How do you grip a helical surface where oily side chains lie right beside charged ones? A binder has to cover the nonpolar patches without stranding the charges around them. That is the problem posed by this ESX-1 secretion-associated protein from Microbacterium, faced here by an 88-residue minibinder.

Target sequence, possibly one domain of the protein: MTDLDTDAVVGDLRLDATRWDNVSGEFSRAVTMMSEGATLPFMSFDGITHGLGATTAYNDVLERLRTLLEGGVAETARIAEALRGTATNIETADQDASGG

Starting binder: SDEKELKALKKIYKYLDEAEKLLDKAEKIQDKIYKRLKKAGYLNNPSVKKLLKKMDKLEDKLYKIIDKIRKKPDEIEKEVKKRKKKSD

Predicted complex (target, then binder):
């Protein structure tokens, strides 16, 4: 019968949403760690233009990495929310059929 | 929903691959900074030592977190493919 299949599907969706939230949390942890150490100090004795450029290039790459990881937080959270929404829609449709 | 999760997995793997490429690039830039400072004789400077140590520590932590993140989507992929095979 479809009621047991419906409960299993809803449960699976909500479990998966939690798994995606856990992935989002790991991305968030990486973003937080980068925010704490994101900018290298200017090295005064490294006044040769190439050295300054190399330090700037390093920081630019770290900023691009931070932005990419922030994208991961958003995408994983969006999927978790979508799965929960699907689970709720299935539950609502099942309740409407029963309450009739 | 299986289709939505498979699409999300593909995108997250792409993010992790790009993150590893950026971290590899950061390591190459650090190596260039190290070699230049060594040639100029600044490796014994306390501020240079502190900077290089911070860079190494950050890079090591980021590699570890990226590896940890990658294992979680692998678990989701296994479950999604298992359910898809059962329903087909």
């Amino acid at each position: 019968m479809t009621d047991l299949d419906t409960d299993a599907v809803v449960g699976d969706l909500r479990l998966d949403a939690t798994r995606w939230d856990n992935v989002s949390g790991e991305f968030s942890r990486a973003v937080t760690m980068m925010s704490e150490g994101a900018t290298l100090p200017f090295m005064s004795f490294d006044g040769i233009t190439h050295g300054l450029g190399a330090t700037t290039a390093y920081n630019d790459v770290l900023e691009r990495l931070r932005t990419l990881l922030e994208g991961g937080v958003a995408e994983t959270a969006r999927i978790a929310e979508a799965l929960r929404g699907t689970a709720t829609n299935i539950e609502t449709a099942d309740q409407d059929a029963s309450g009739g | 929903s299986d289709e939505k999760e498979l699409k999300a997995l593909k995108k997250i793997y792409k993010y992790l691959d790009e993150a590893e490429k950026l971290l590899d690039k950061a390591e190459k830039i650090q190596d260039k900074i190290y070699k230049r400072l060594k040639k100029a004789g600044y490796l014994n400077n306390p501020s240079v030592k502190k900077l290089l140590k911070k860079m190494d520590k950050l890079e090591d932590k980021l590699y570890k977190i990226i590896d940890k993140i990658r294992k979680k989507p692998d678990e989701i992929e296994k479950e999604v493919k298992k359910r898809k095979k059962k329903s087909d």

Every structure and binding change below is predicted by a model, not measured. Each round mutates the running best binder and is judged against it.

## Round 1: positions 4 and 68

With p.Lys4Thr + p.Lys68Leu, the modelled interaction gets weaker. Binder Lys68 forms a salt bridge with target Glu26, despite the nearby Arg29, whereas leucine finds no lasting contact. Position 4 only grazes the target either way, so the lost bridge is the likelier cause. The starting binder remains the running best.

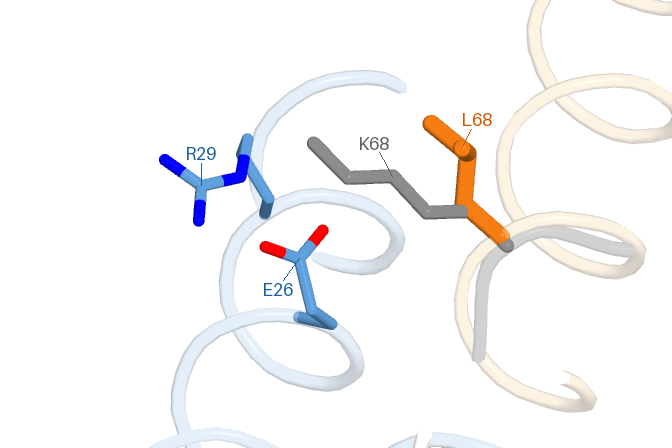
Binder p.Lys68Leu near target Glu26 and Arg29, with the old side chain gray, the new one orange and target residues blue. In every panel, a dashed line is a polar contact in that particular model; the discussion ignores those that don't recur across predictions.

## Round 2: positions 5 and 59

The pair p.Glu5Asp + p.Glu59Asp ranks far worse and is dropped. Binder Glu5 hydrogen-bonds to target Trp20, and Glu59 to target Tyr58. Aspartate keeps the charge but is one carbon shorter and may not reach, though no reliable pose emerges to check this against.

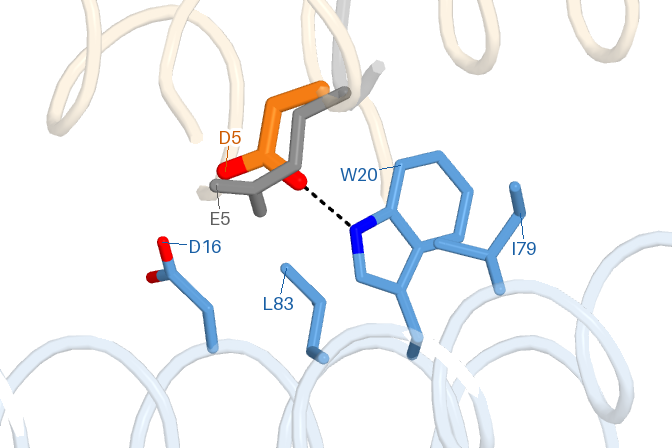
Binder p.Glu5Asp with target Asp16, Trp20, Ile79 and Leu83.

## Round 3: positions 11, 30 and 69

After p.Lys11Glu + p.Gln30Asn + p.Ile69Lys, the modelled interface deteriorates sharply. The binder docks differently, with Lys69 bridging to target Asp60. Reversing the charge at 11 breaks a salt bridge to target Glu75, and lysine is a poor substitute for Ile69 against target Phe27. Either could explain the move, and nothing is kept.

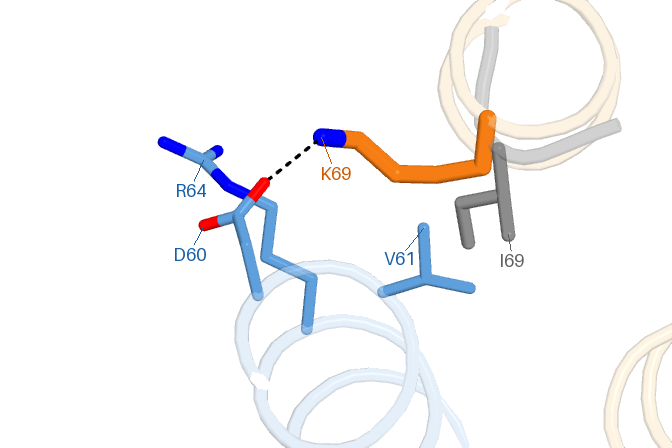
Binder p.Ile69Lys with target Asp60, Val61 and Arg64, the old binder overlaid on the new pose.

## Round 4: positions 19 and 30

The variant p.Ala19Phe + p.Gln30Tyr ranks worse and is set aside. Phenylalanine rests on target Leu65 and Leu69, which alanine only brushes, while position 30 still just skims target Tyr58. More nonpolar contact looks helpful, so the contacts don't explain this decline.

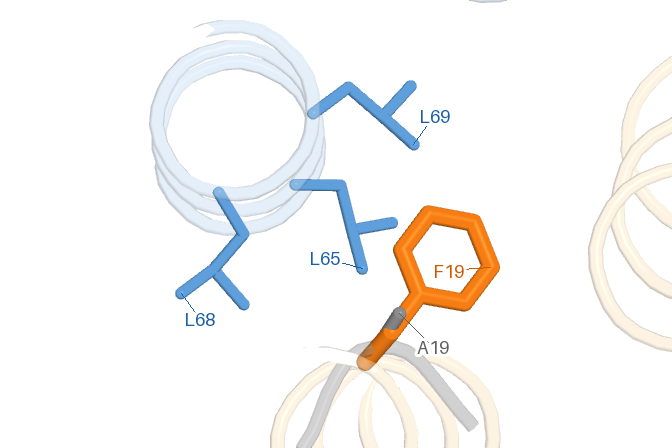
Binder p.Ala19Phe with target Leu65, Leu68 and Leu69.

## Round 5: positions 5 and 15

With p.Glu5Met + p.Tyr15Ala, the modelled interaction gets much weaker, and the pose becomes uncertain. Methionine cannot match Glu5's hydrogen bond to target Trp20. Alanine removes the ring that covers target Leu68, Gly71, Gly72 and Glu75. Both losses could matter, and the pair is discarded.

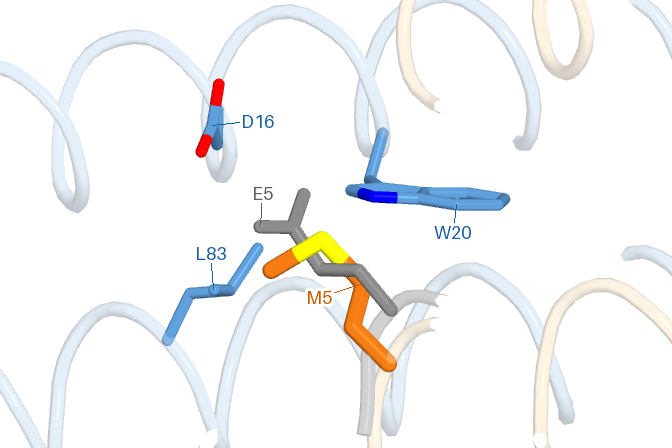
Binder p.Glu5Met with target Asp16, Trp20 and Leu83.

## Round 6: positions 9 and 18

Next, p.Leu9Pro + p.Glu18Ile ranks far worse. Although Ile18 settles against target Leu68, both position 9 and binder Glu5 lose hold of target Trp20. Proline lacks the backbone NH that a helix relies on, so it may distort this stretch. The running best is unchanged.

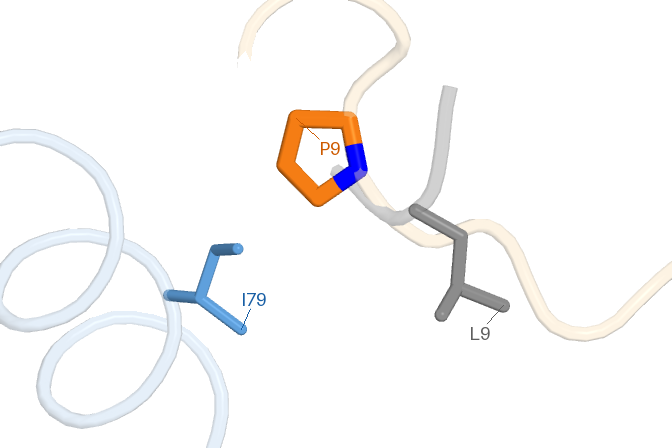
Binder p.Leu9Pro with target Ile79, the old binder overlaid on the new pose.

## Round 7: positions 36 and 47

With p.Arg36Lys + p.Ser47Asp, the modelled interface improves, giving a new running best. Arg36 has no stable partner, but lysine lies against target Leu52, and binder Leu37 picks up target Ile48. Position 47 makes no persistent contact before or after. The gain plausibly comes from snugger packing at this end of the first helix.

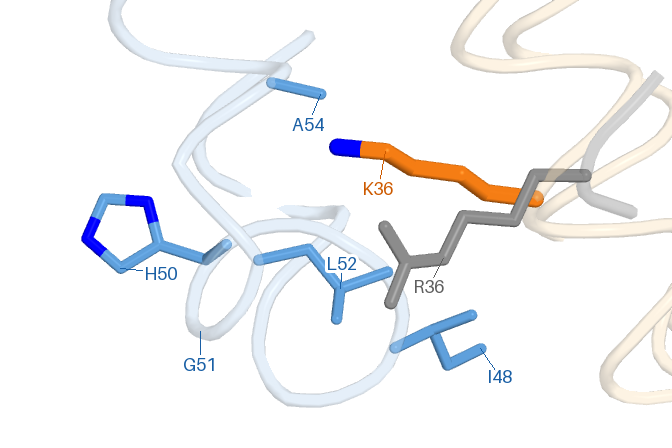
Binder p.Arg36Lys with target Ile48, His50, Gly51, Leu52 and Ala54.

## Round 8: positions 55 and 62

The combination p.Met55Gln + p.Leu62Gln ranks much worse and goes no further. Like methionine, Gln55 touches target Tyr58, and it adds hydrogen bonds to that residue and the backbone of target Gly37 and Ala38. Gln62 stays against target Met34. Stripping water from these amides may cost more than the new bonds repay.

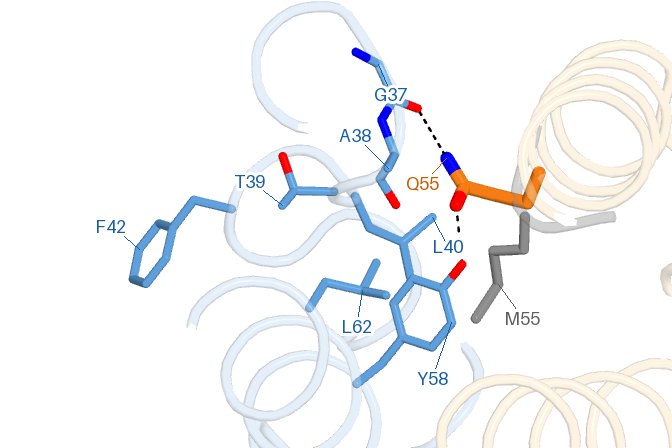
Binder p.Met55Gln with target Gly37, Ala38, Thr39, Leu40, Phe42, Tyr58 and Leu62.

## Round 9: positions 1, 22 and 79

After p.Ser1Ala + p.Leu22Gln + p.Glu79Leu, the ranking hardly moves, so the running best stands. Gln22 keeps target Arg64 but gives up leucine's packing on Val61 and Leu65, a loss that seems tolerable or is offset. Position 1 stays peripheral, and position 79 still leans on target Arg19.

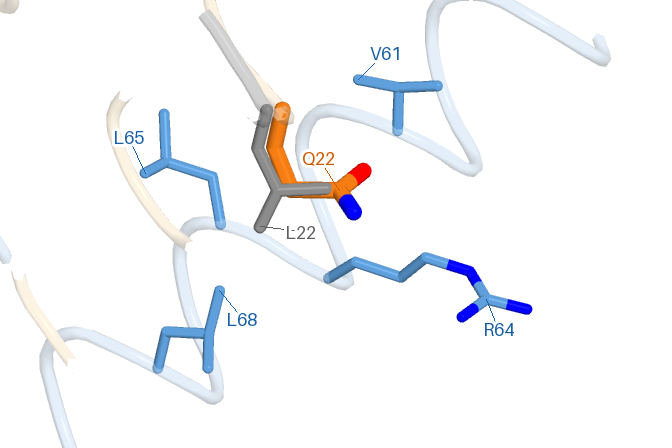
Binder p.Leu22Gln with target Val61, Arg64, Leu65 and Leu68.

## Round 10: positions 23, 58 and 62

With p.Leu23Met + p.Leu58Pro + p.Leu62Tyr, the modelled interface deteriorates badly, and no dependable pose remains. Binder Leu23 normally meets target Leu65, and binder Leu62 meets target Met34. Leu58 makes only glancing contacts, but a proline there could kink the second helix, making it the chief suspect. All three are dropped.

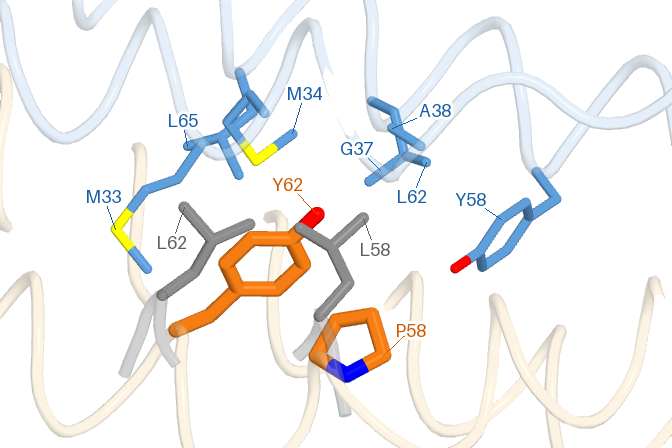
Binder p.Leu62Tyr + p.Leu58Pro with target Met33, Met34, Gly37, Ala38, Tyr58, Leu62 and Leu65.

## Round 11: positions 5 and 15

The pair p.Glu5Gln + p.Tyr15Ile makes the modelled interaction stronger and joins the running best. Glu5 sits close to the like charge of target Asp16. Neutral glutamine hydrogen-bonds to it instead, while keeping the bond to target Trp20. Unlike aspartate or methionine, it offers both reach and a polar tip. Ile15 holds on to target Leu68 and trades the target's glycines for Phe27, so either mutation may contribute.

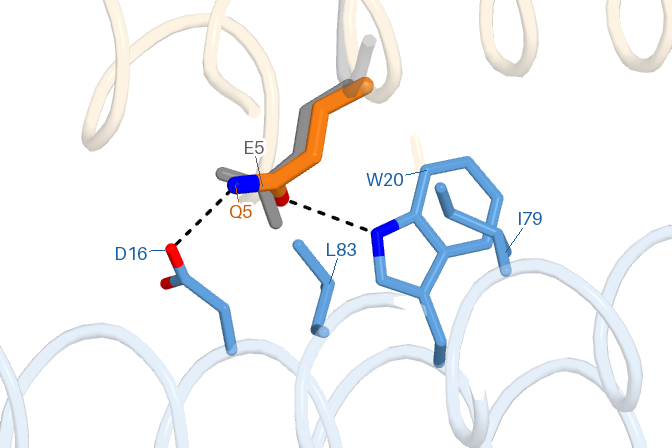
Binder p.Glu5Gln with target Asp16, Trp20, Ile79 and Leu83.

## Round 12: positions 11, 25 and 73

The variant p.Lys11Arg + p.Lys25Glu + p.Pro73Val ranks better and becomes the running best. Glu25 turns lysine's repulsion from target Arg64 into a salt bridge while still touching Val61. Arg11 preserves the bridge to target Glu75, albeit near Arg78, and valine takes over proline's contact with target Val23. The charge reversal is an appealing explanation, but it isn't tested alone.

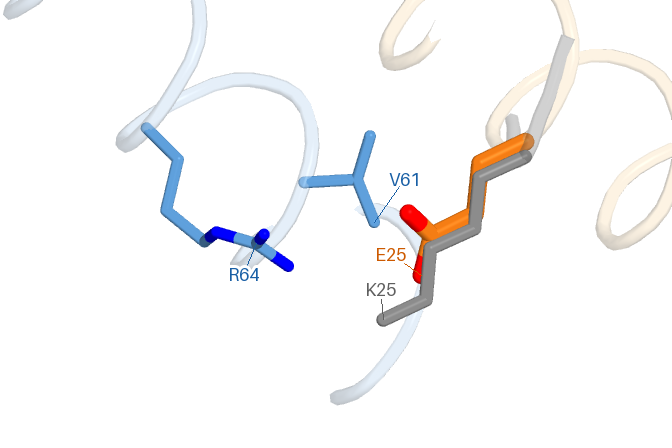
Binder p.Lys25Glu with target Val61 and Arg64.

## Round 13: positions 47 and 51

With p.Asp47Glu + p.Leu51Ile, the modelled interaction is essentially unchanged, and neither is adopted. Isoleucine covers target Pro41 and Phe45 much as leucine does, adding Ser44. Position 47 goes from grazing target Phe45 to having no regular partner, so there is probably little to lose.

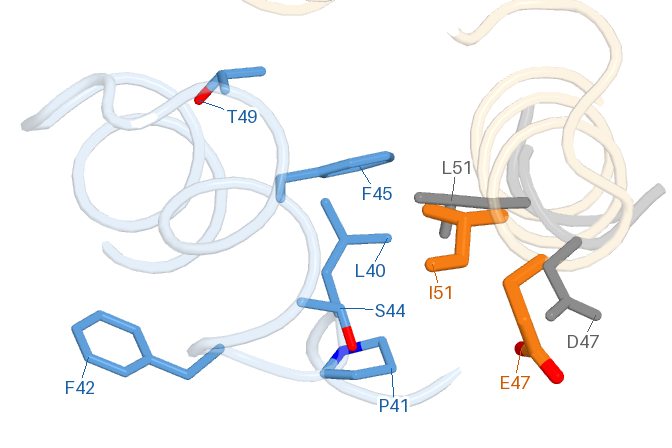
Binder p.Leu51Ile + p.Asp47Glu with target Leu40, Pro41, Phe42, Ser44, Phe45 and Thr49.

## Round 14: positions 51 and 62

The pair p.Leu51Asp + p.Leu62Tyr ranks about level, leaving the running best in place. Asp51 swaps packing on target Pro41 for a hydrogen bond to Ser44. Tyr62 leaves target Ala30 but lies against Met33, Met34 and Leu65, hydrogen-bonding to the methionines' backbone. Tyrosine can apparently fit, which strengthens the case against proline in round 10.

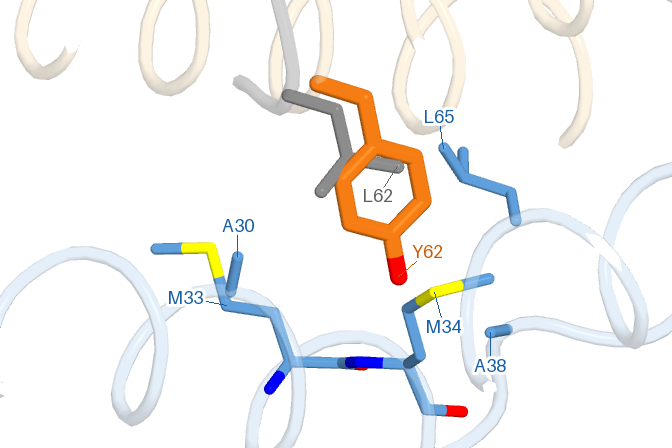
Binder p.Leu62Tyr with target Ala30, Met33, Met34, Ala38 and Leu65.

## Round 15: positions 3 and 72

After p.Glu3Asp + p.Lys72Met, the modelled interface holds steady, and neither is retained. Position 3 remains uninvolved. Methionine extends lysine's contact with target Glu26 to Asn22 and Val23, yet the wider footprint brings no clear predicted benefit.

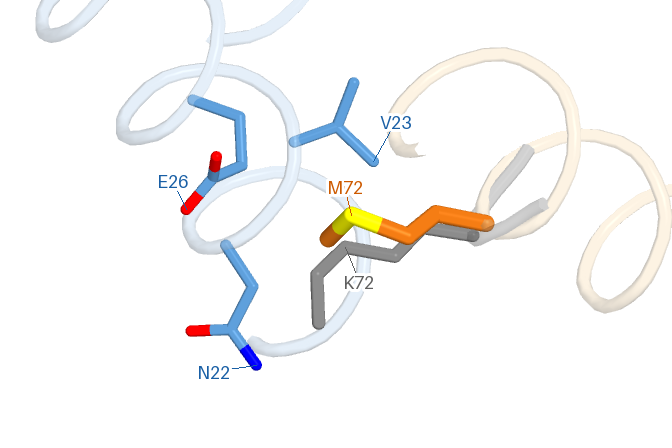
Binder p.Lys72Met with target Asn22, Val23 and Glu26.

## Round 16: positions 8, 12 and 87

With p.Ala8Asp + p.Ile12Val + p.Ser87Ala, the ranking is much the same, so the running best stays. Asp8 loses alanine's contact with target Trp20 and bridges to Arg78, but also approaches the negative Glu75. The smaller Val12 lets go of target Phe27, and position 87 stays off the interface. Gains and losses may cancel.

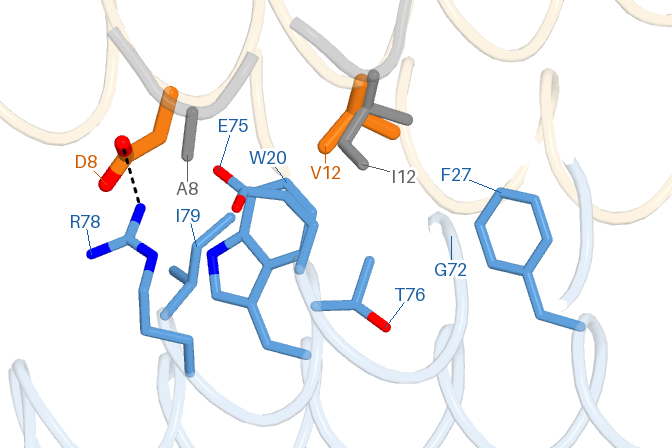
Binder p.Ile12Val + p.Ala8Asp with target Trp20, Phe27, Gly72, Glu75, Thr76, Arg78 and Ile79.

## Round 17: positions 9 and 51

The variant p.Leu9Phe + p.Leu51Ile ranks about the same and is not carried forward. Phe9 rests on target Trp20, and Ile51 on target Pro41 and Phe45, just as the leucines do. Both spots seem to accept more than one hydrophobic shape.

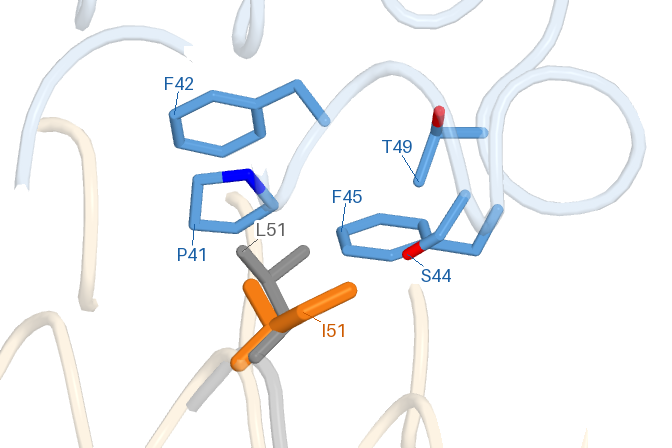
Binder p.Leu51Ile with target Pro41, Phe42, Ser44, Phe45 and Thr49.

## What the target wants

The overall best comes from round 12 and carries p.Glu5Gln + p.Lys11Arg + p.Tyr15Ile + p.Lys25Glu + p.Arg36Lys + p.Ser47Asp + p.Pro73Val. It ranks far better than the start, with a confidently predicted interface.

Final binder: SDEKQLKALKRIYKILDEAEKLLDEAEKIQDKIYKKLKKAGYLNNPDVKKLLKKMDKLEDKLYKIIDKIRKKVDEIEKEVKKRKKKSD

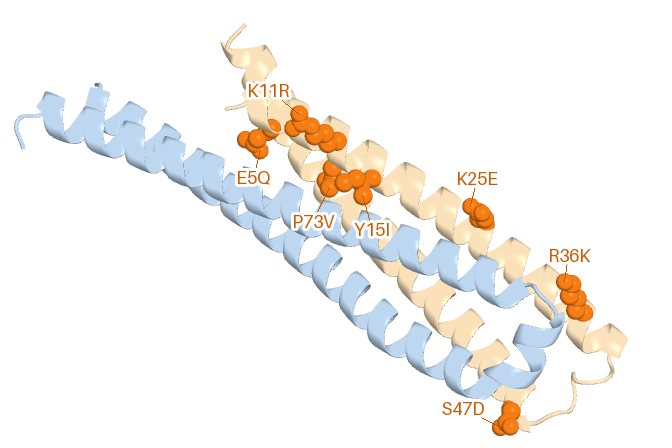
The final complex, with the target pale blue, the binder pale orange and side chains that differ from the start as orange spheres.

The predictions favor two intact helices presenting a nonpolar face. Binder positions 9, 12, 15, 16 and 69 cover target Trp20 and Phe27. Positions 23 and 55 meet target Leu65 and Tyr58, while leucine or tyrosine at 62 meets target Met34. Farther along, binder Lys36 rests on target Leu52.

Around that face, the models prefer matched polar partners: glutamine at binder position 5 for target Asp16 and Trp20, positive side chains at 11 and 68 for target Glu75 and Glu26, and glutamates at 25 and 59 for target Arg64 and Tyr58.

Since every round combines mutations, the warnings are inferences. The predictions argue against prolines at binder positions 9 and 58, shortening the glutamates at 5 and 59 together, placing glutamines at both 55 and 62, and adding aromatic bulk at both 19 and 30. Extra contacts alone do not reliably strengthen the modelled interaction.